# Side-chain swaps in a minibinder for a Vibrio helicase

Our target is a DEAD/DEAH box helicase from Vibrio.

Target sequence: MKFIQSLQKKEVLFEPPLQLAAQDPRPHIADVYRWLIEHEKRNQLIISDIEAEVKQERVPIVLTERREHAKLLSEMLTQRAIQNEVLVGAMKKKDRDEVNEKLATTQVLVATGRFIGEGFDLPRLDTLVLALPVSWKGALVQYVGRIQREYDGKTEIRVIDYVDMKIPMLARMYTKRNRGYKALGFDEGVFDLQEKLFTE

Starting minibinder: MSEEEKKKKLKKEFEKIYNKTFLLHEKISEKYDDKFDPYTYIPGYDGGTEEDIKALIKFLKKIIEKGEVKDYNEELENLVKELEKLL

Structure prediction before any mutation:
């Protein structure tokens, strides 16, 4: 194995609206994601963790499923004087080209998942931040693959996963991701105060 | 109805179909696990609403064309038809 692989599971215990905590009927994914991306304390936690990674001279890619969430996180990073670039689907070609020119020097890349599968290549990336949860093992494999490229001085790849255990839909999605982490050989040795492990 | 209200209504109708697609994809993934293409990004919030509708149609048609989950083709095709009505 060329890299040390570490996983930081951050258990998120913010109390959701009653309907999002329901199992029958199940909430709509759009409503769940809207609540997550609008949650100020959750976003502040994510930004604080990104800032800590940047202070360690790491280069995170921050993945979300919504362009409005990508823009919000970018604005919050800019307010902290952290250079960041955004890759989302609703970009003009000129804007996309300007971002591509800055990728070599950016401190953080914020993107929707579309760009993981499009031949995007930035070997400097060494940290994956899952700002909005994903459920599928295969998607996780592709995302991790984007931070596994060789680069001078790169010895560790890291995943930061925010586990929203108060919402049953998201807890089930995490269970599937956790199987993916095991298959990829990630070490589960780093947890914070919000951490709780639930396995099926 | 104003143009702003029409855009909001279109977005809400799209979100209903997106939720149906997410649930169907989850059901297919649970049944087919290792045999269903695990690398799947479900488009829907990356561009403008019309771009997202078109992207989701392409995604669904690609699943149908691949032919790995044929017992779900009718449900997948129905979702495509619902999305095409929004355009």

Every structure and binding change we discuss is a computational prediction, not a measurement.

## 1. Positions 22 and 36

We modify the binder through F to Y at positions 22 and 36, and its predicted affinity rises. On our first helix, F22 rests against target I29 and M169; Y22 also reaches target W136 and M173. In our loop, Y36 gains only a glancing contact with target W136, to which our H25 loses its hydrogen bond. Broader hydrophobic packing may explain the gain, though we cannot separate the swaps. Both carry forward into the parent, the design we build on.

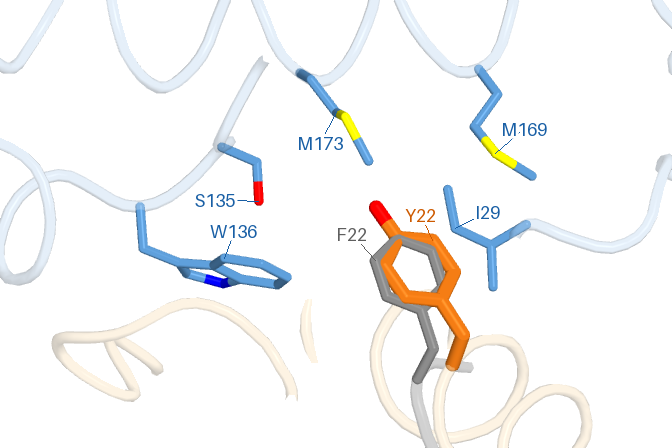
F to Y at position 22, with the old side chain gray, the new one orange, and target I29, S135, W136, M169 and M173 blue. Each close-up shows one of several predicted models, with close polar atoms joined by dashes; only those that persist from model to model count as bonds in the text.

## 2. Positions 18 and 26

With Y to K at position 18 and E to I at position 26 in place, predicted binding is far worse than the parent's. Our Y18 covers target I29 and A30, while our E26 pairs with target R26 and R172. The variant cannot be placed reliably, so we can only suspect that it misses that ring or that charge. We keep the parent.

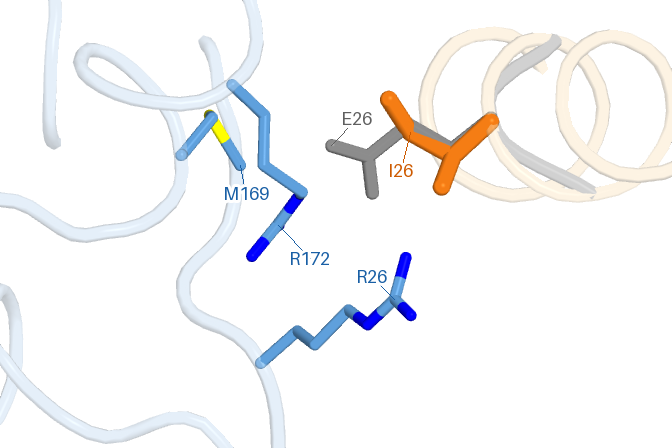
E to I at position 26, overlaid on the parent's pose beside target R26, M169 and R172.

## 3. Position 25

The variant with H to I at position 25 should bind far more tightly than the parent. Our H25 leans on target W136, yet I25 has no lasting partner, so direct contact doesn't explain this. The binder repositions, bringing its D34 and D37 to target K176 while giving up salt bridges from D33 to target R179 and D46 to target R114. Perhaps isoleucine permits a better overall fit. This becomes our parent.

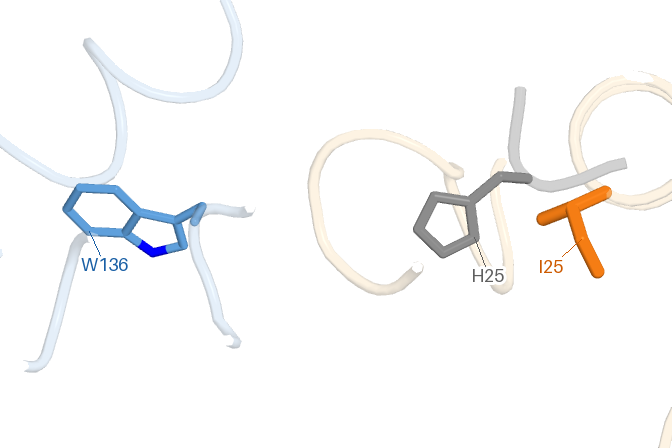
H to I at position 25, with target W136.

## 4. Positions 19 and 41

We alter the binder through N to H at position 19 and Y to N at position 41, and its computed affinity falls sharply. Our residue 19 stays against target H28, but its hydrogen bond moves from the backbone of target A30 to I29. The smaller N41 loses tyrosine's packing against target K137. The binder shifts, and broken salt bridges to target E68 and R26 may add to the cost. Neither swap stays.

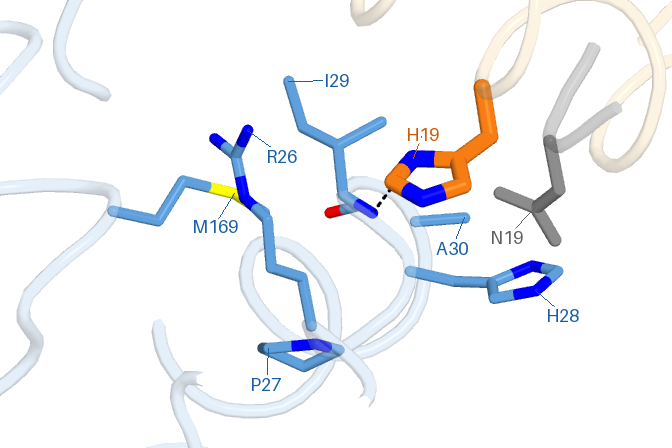
N to H at position 19, near target H28, I29 and A30.

## 5. Positions 41 and 46

With Y to E at position 41 and D to Q at position 46, we expect the target to be held far more weakly than by the parent. Look at our D46: it pairs with target R67 and hydrogen-bonds to target G89 and T112. Neutral Q46 retains only target T112 and R114 as partners, while our E41 merely grazes target K137. Either loss could matter, and the parent stands.

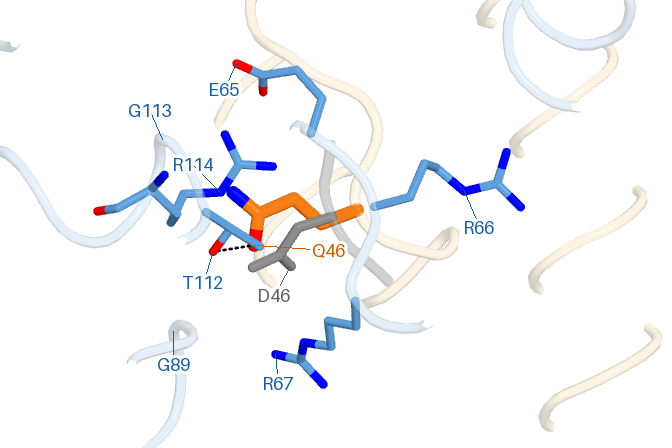
D to Q at position 46, among target R66, R67, G89, T112 and R114.

## 6. Position 34

The variant with D to N at position 34 should bind far less tightly than the parent. Our D34 forms a salt bridge with target K176; N34 finds no stable contact, and our T40 and Y41 lose interactions with target K137. Because this lone swap nearly preserves size, the missing charge is the likely cause. We keep aspartate.

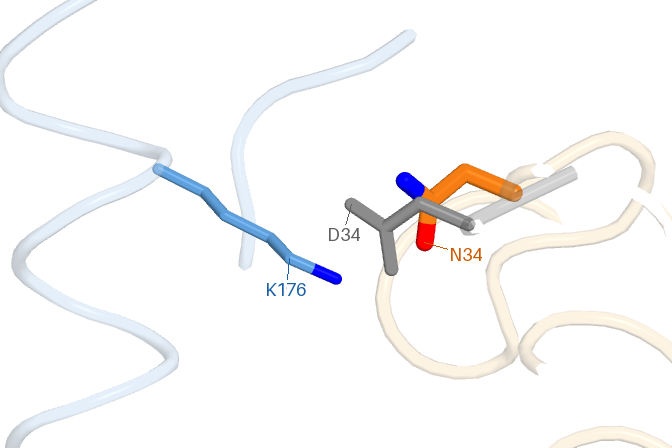
D to N at position 34, with target K176.

## 7. Positions 51 and 52

We change our second helix through E to K at position 51 and D to W at position 52, and predicted affinity drops steeply. The parent's E51 hydrogen-bonds to the backbone of target A90, and its D52 pairs with target R114. We get no trustworthy arrangement for the variant, but removing acids and adding lysine near an arginine is plausibly unfavorable. We discard both swaps.

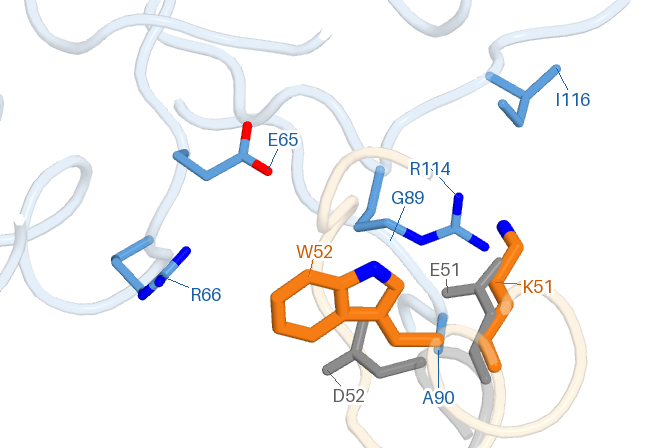
E to K at position 51 and D to W at position 52, overlaid on the parent's pose near target G89, A90 and R114.

## 8. Positions 22 and 55

With Y to F at position 22 and A to Y at position 55, modelled engagement is far worse than the parent's. Our F22 still meets target I29, and Y55 presses on target R114, which alanine only brushes. However, our loop loses contacts with target K176, and our E51 approaches the like-charged target E118. Added bulk or the missing hydroxyl may disturb the fit, so neither carries forward.

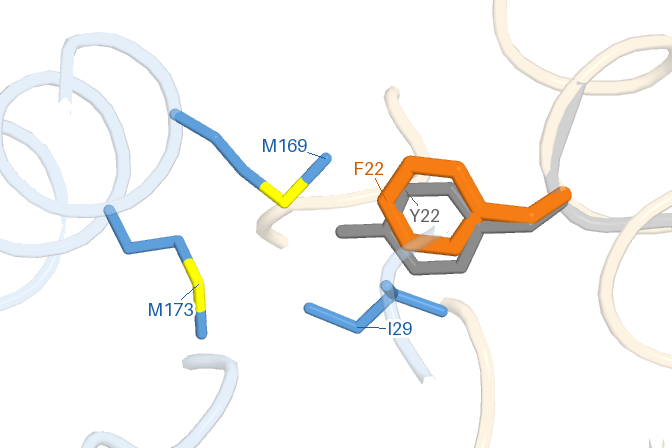
Y to F at position 22, beside target I29, M169 and M173.

## 9. Position 30

The variant with E to Y at position 30 should bind much more weakly than the parent. Our E30 makes a salt bridge with target R26, whereas Y30 just skims target K176. Our loop also loses backbone hydrogen bonds to target K137 and E65. That charge pair probably helps position the binder, and glutamate stays.

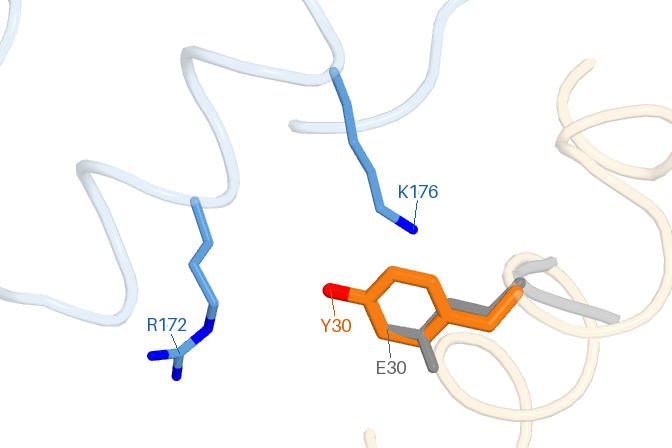
E to Y at position 30, with the parent overlaid on the new pose near target R172 and K176.

## 10. Positions 19 and 40

We modify the binder through N to S at position 19 and T to G at position 40, and expected affinity falls a long way. The shorter S19 touches target H28 but loses the hydrogen bond to target A30. Our G40 gives up threonine's packing and backbone bond with target K137, possibly because glycine loosens the loop. The binder shifts, and we retain the parent.

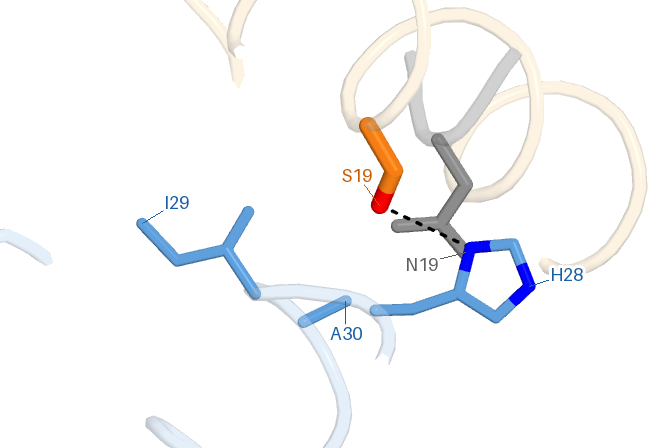
N to S at position 19, beside target H28, I29 and A30.

## 11. Positions 15 and 19

With E to L at position 15 and N to S at position 19, the target is predicted to be engaged far less well than by the parent. Leucine cannot reproduce our E15's salt bridge to target R34, and serine may again miss target A30. The variant's placement is too uncertain to check either idea. Both swaps are dropped.

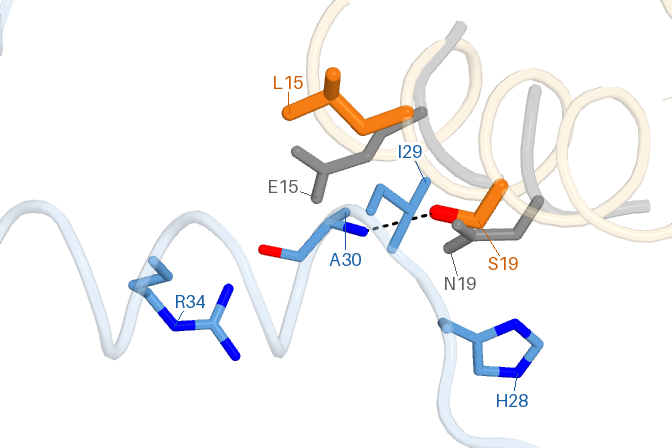
N to S at position 19 and E to L at position 15, with target H28, I29, A30 and R34.

## 12. Positions 39 and 55

The variant with Y to V at position 39 and A to I at position 55 should bind far less tightly than the parent. Our Y39 hydrogen-bonds to the backbone of target V134 and nestles against target M173, K176 and R177. Valine keeps none of this, presumably for lack of reach. Our I55 adds packing against target R114, but its own effect is unknown. The parent remains.

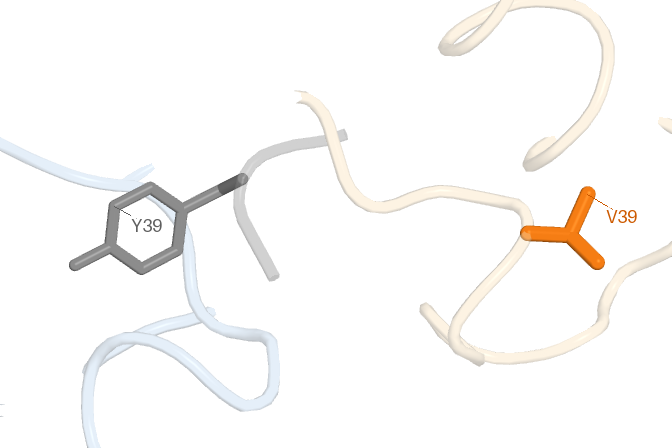
Y to V at position 39, with the parent overlaid on the new pose and no target residue near enough to draw.

## 13. Positions 40 and 45

We alter the loop through T to N at position 40 and Y to M at position 45, and computed affinity plunges. Our residue 40 leaves target K137 for W136 and G138. Our M45 still lies against target R66 but lacks tyrosine's side-chain hydrogen bond to it. The binder moves, and new packing around target W136 apparently cannot compensate. We keep neither swap.

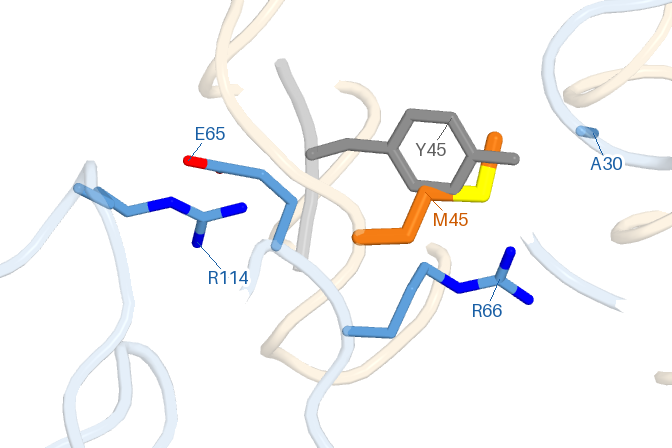
Y to M at position 45, with target A30, E65, R66 and R114.

## 14. Positions 22 and 26

With Y to A at position 22 and E to D at position 26, predicted binding is far weaker than the parent's. Our A22 hardly reaches target I29, where the ring sits in the parent. Our D26 keeps the salt bridge to target R26 but loses glutamate's packing, and the binder shifts. Reach may matter at either site, so the longer residues stay.

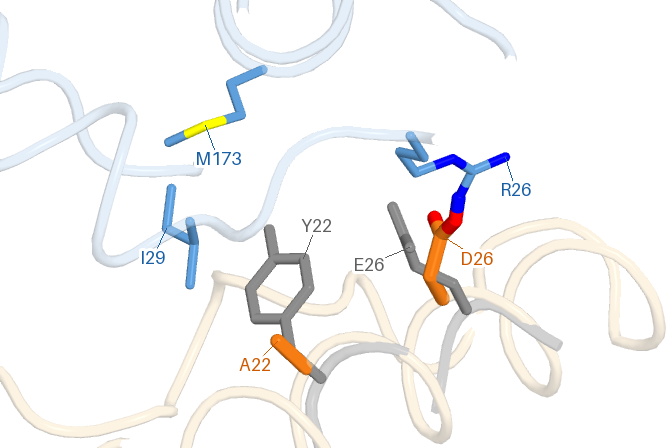
E to D at position 26 and Y to A at position 22, with target R26, I29 and M173.

## 15. Positions 40 and 46

The variant with T to I at position 40 and D to Y at position 46 should hold the target far more loosely than the parent. Our I40 preserves the contacts with target K137. Our Y46 finds packing but loses the salt bridge to target R67 and hydrogen bonds to target G89 and T112. That points toward the missing aspartate, without isolating it. The parent is unchanged.

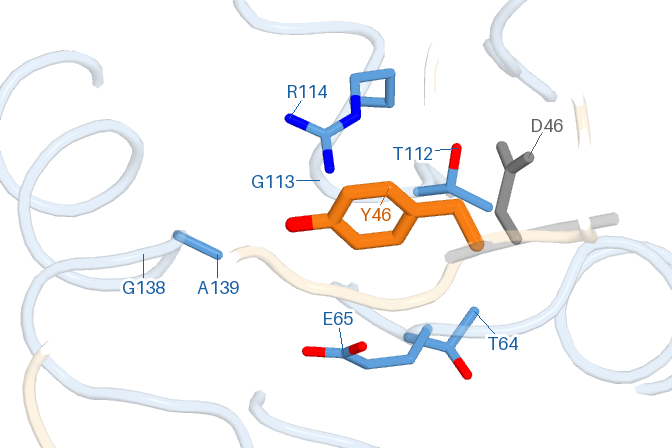
D to Y at position 46, among target E65, T112, G113 and R114.

## 16. Positions 26 and 51

We change the binder through E to A at position 26 and E to R at position 51, and modelled affinity falls sharply. These swaps remove the glutamates that engage target R26 and the backbone of target A90. A more positive binder may suit this arginine-rich surface poorly, though we have no dependable complex to inspect. We keep both glutamates.

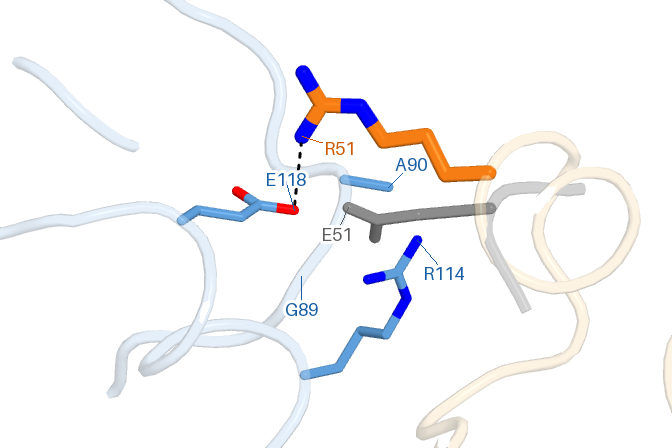
E to R at position 51, overlaid on the parent's pose near target G89, A90, R114 and E118.

## 17. Position 48

With G to W at position 48 in place, we expect far poorer engagement than with the parent. Our G48 lightly touches target R67, while tryptophan finds no consistent partner. The binder shifts, losing loop contacts with target M173, K137 and E65. Glycine may allow a backbone shape that tryptophan resists, and we leave it in place.

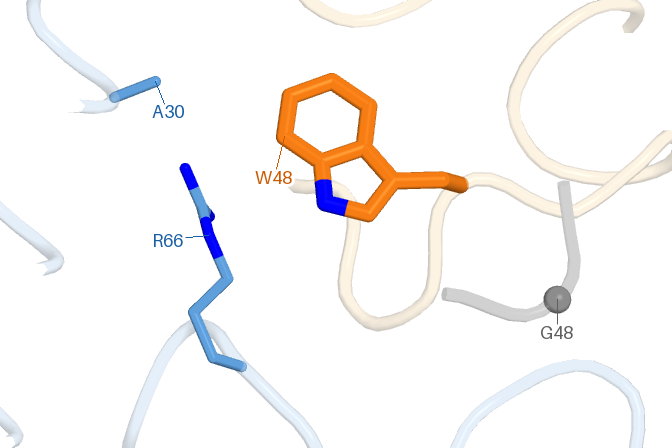
G to W at position 48, with the parent overlaid on the new pose near target A30 and R66.

## What this target wants

Our best design is variant 3, with F to Y at positions 22 and 36 and H to I at position 25. It is predicted to bind far better than the start, through a confidently modelled interface.

Final sequence: MSEEEKKKKLKKEFEKIYNKTYLLIEKISEKYDDKYDPYTYIPGYDGGTEEDIKALIKFLKKIIEKGEVKDYNEELENLVKELEKLL

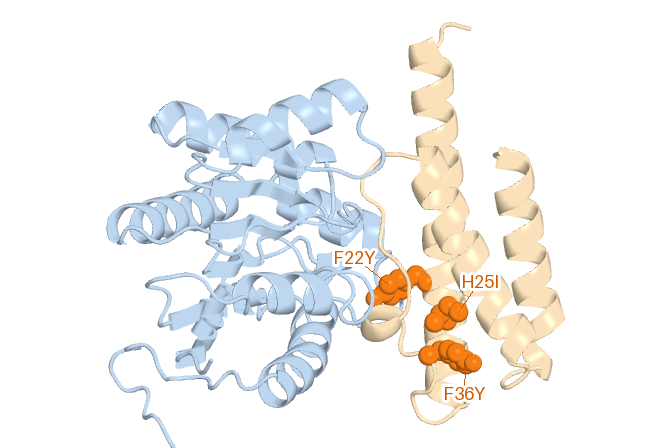
The final complex, with the target pale blue, the binder pale orange, and side chains that differ from the start as orange spheres.

So what do we take away? The predictions favor binder acids facing the target's basic residues: E15 at target R34, E26 and E30 at target R26, D34 and D37 at target K176, D46 at target R67, and D52 at target R114. The evidence is cleanest for E30 and D34, each swapped alone; most other preferences rest on paired swaps or contacts.

On the binder's first helix, they favor tyrosines at 18 and 22 against target I29, asparagine at 19 for a hydrogen bond to the target's backbone, and isoleucine over histidine at 25. In its loop, they favor tyrosines at 39, 41 and 45 for packing, threonine at 40 beside target K137, and glycine at 48.

They argue against neutralizing the acids, putting positive charge at binder position 51, or shrinking the contacting rings. Extra bulk at binder position 55 also deserves caution: a new local contact can accompany much weaker predicted binding when the loop loses its hold.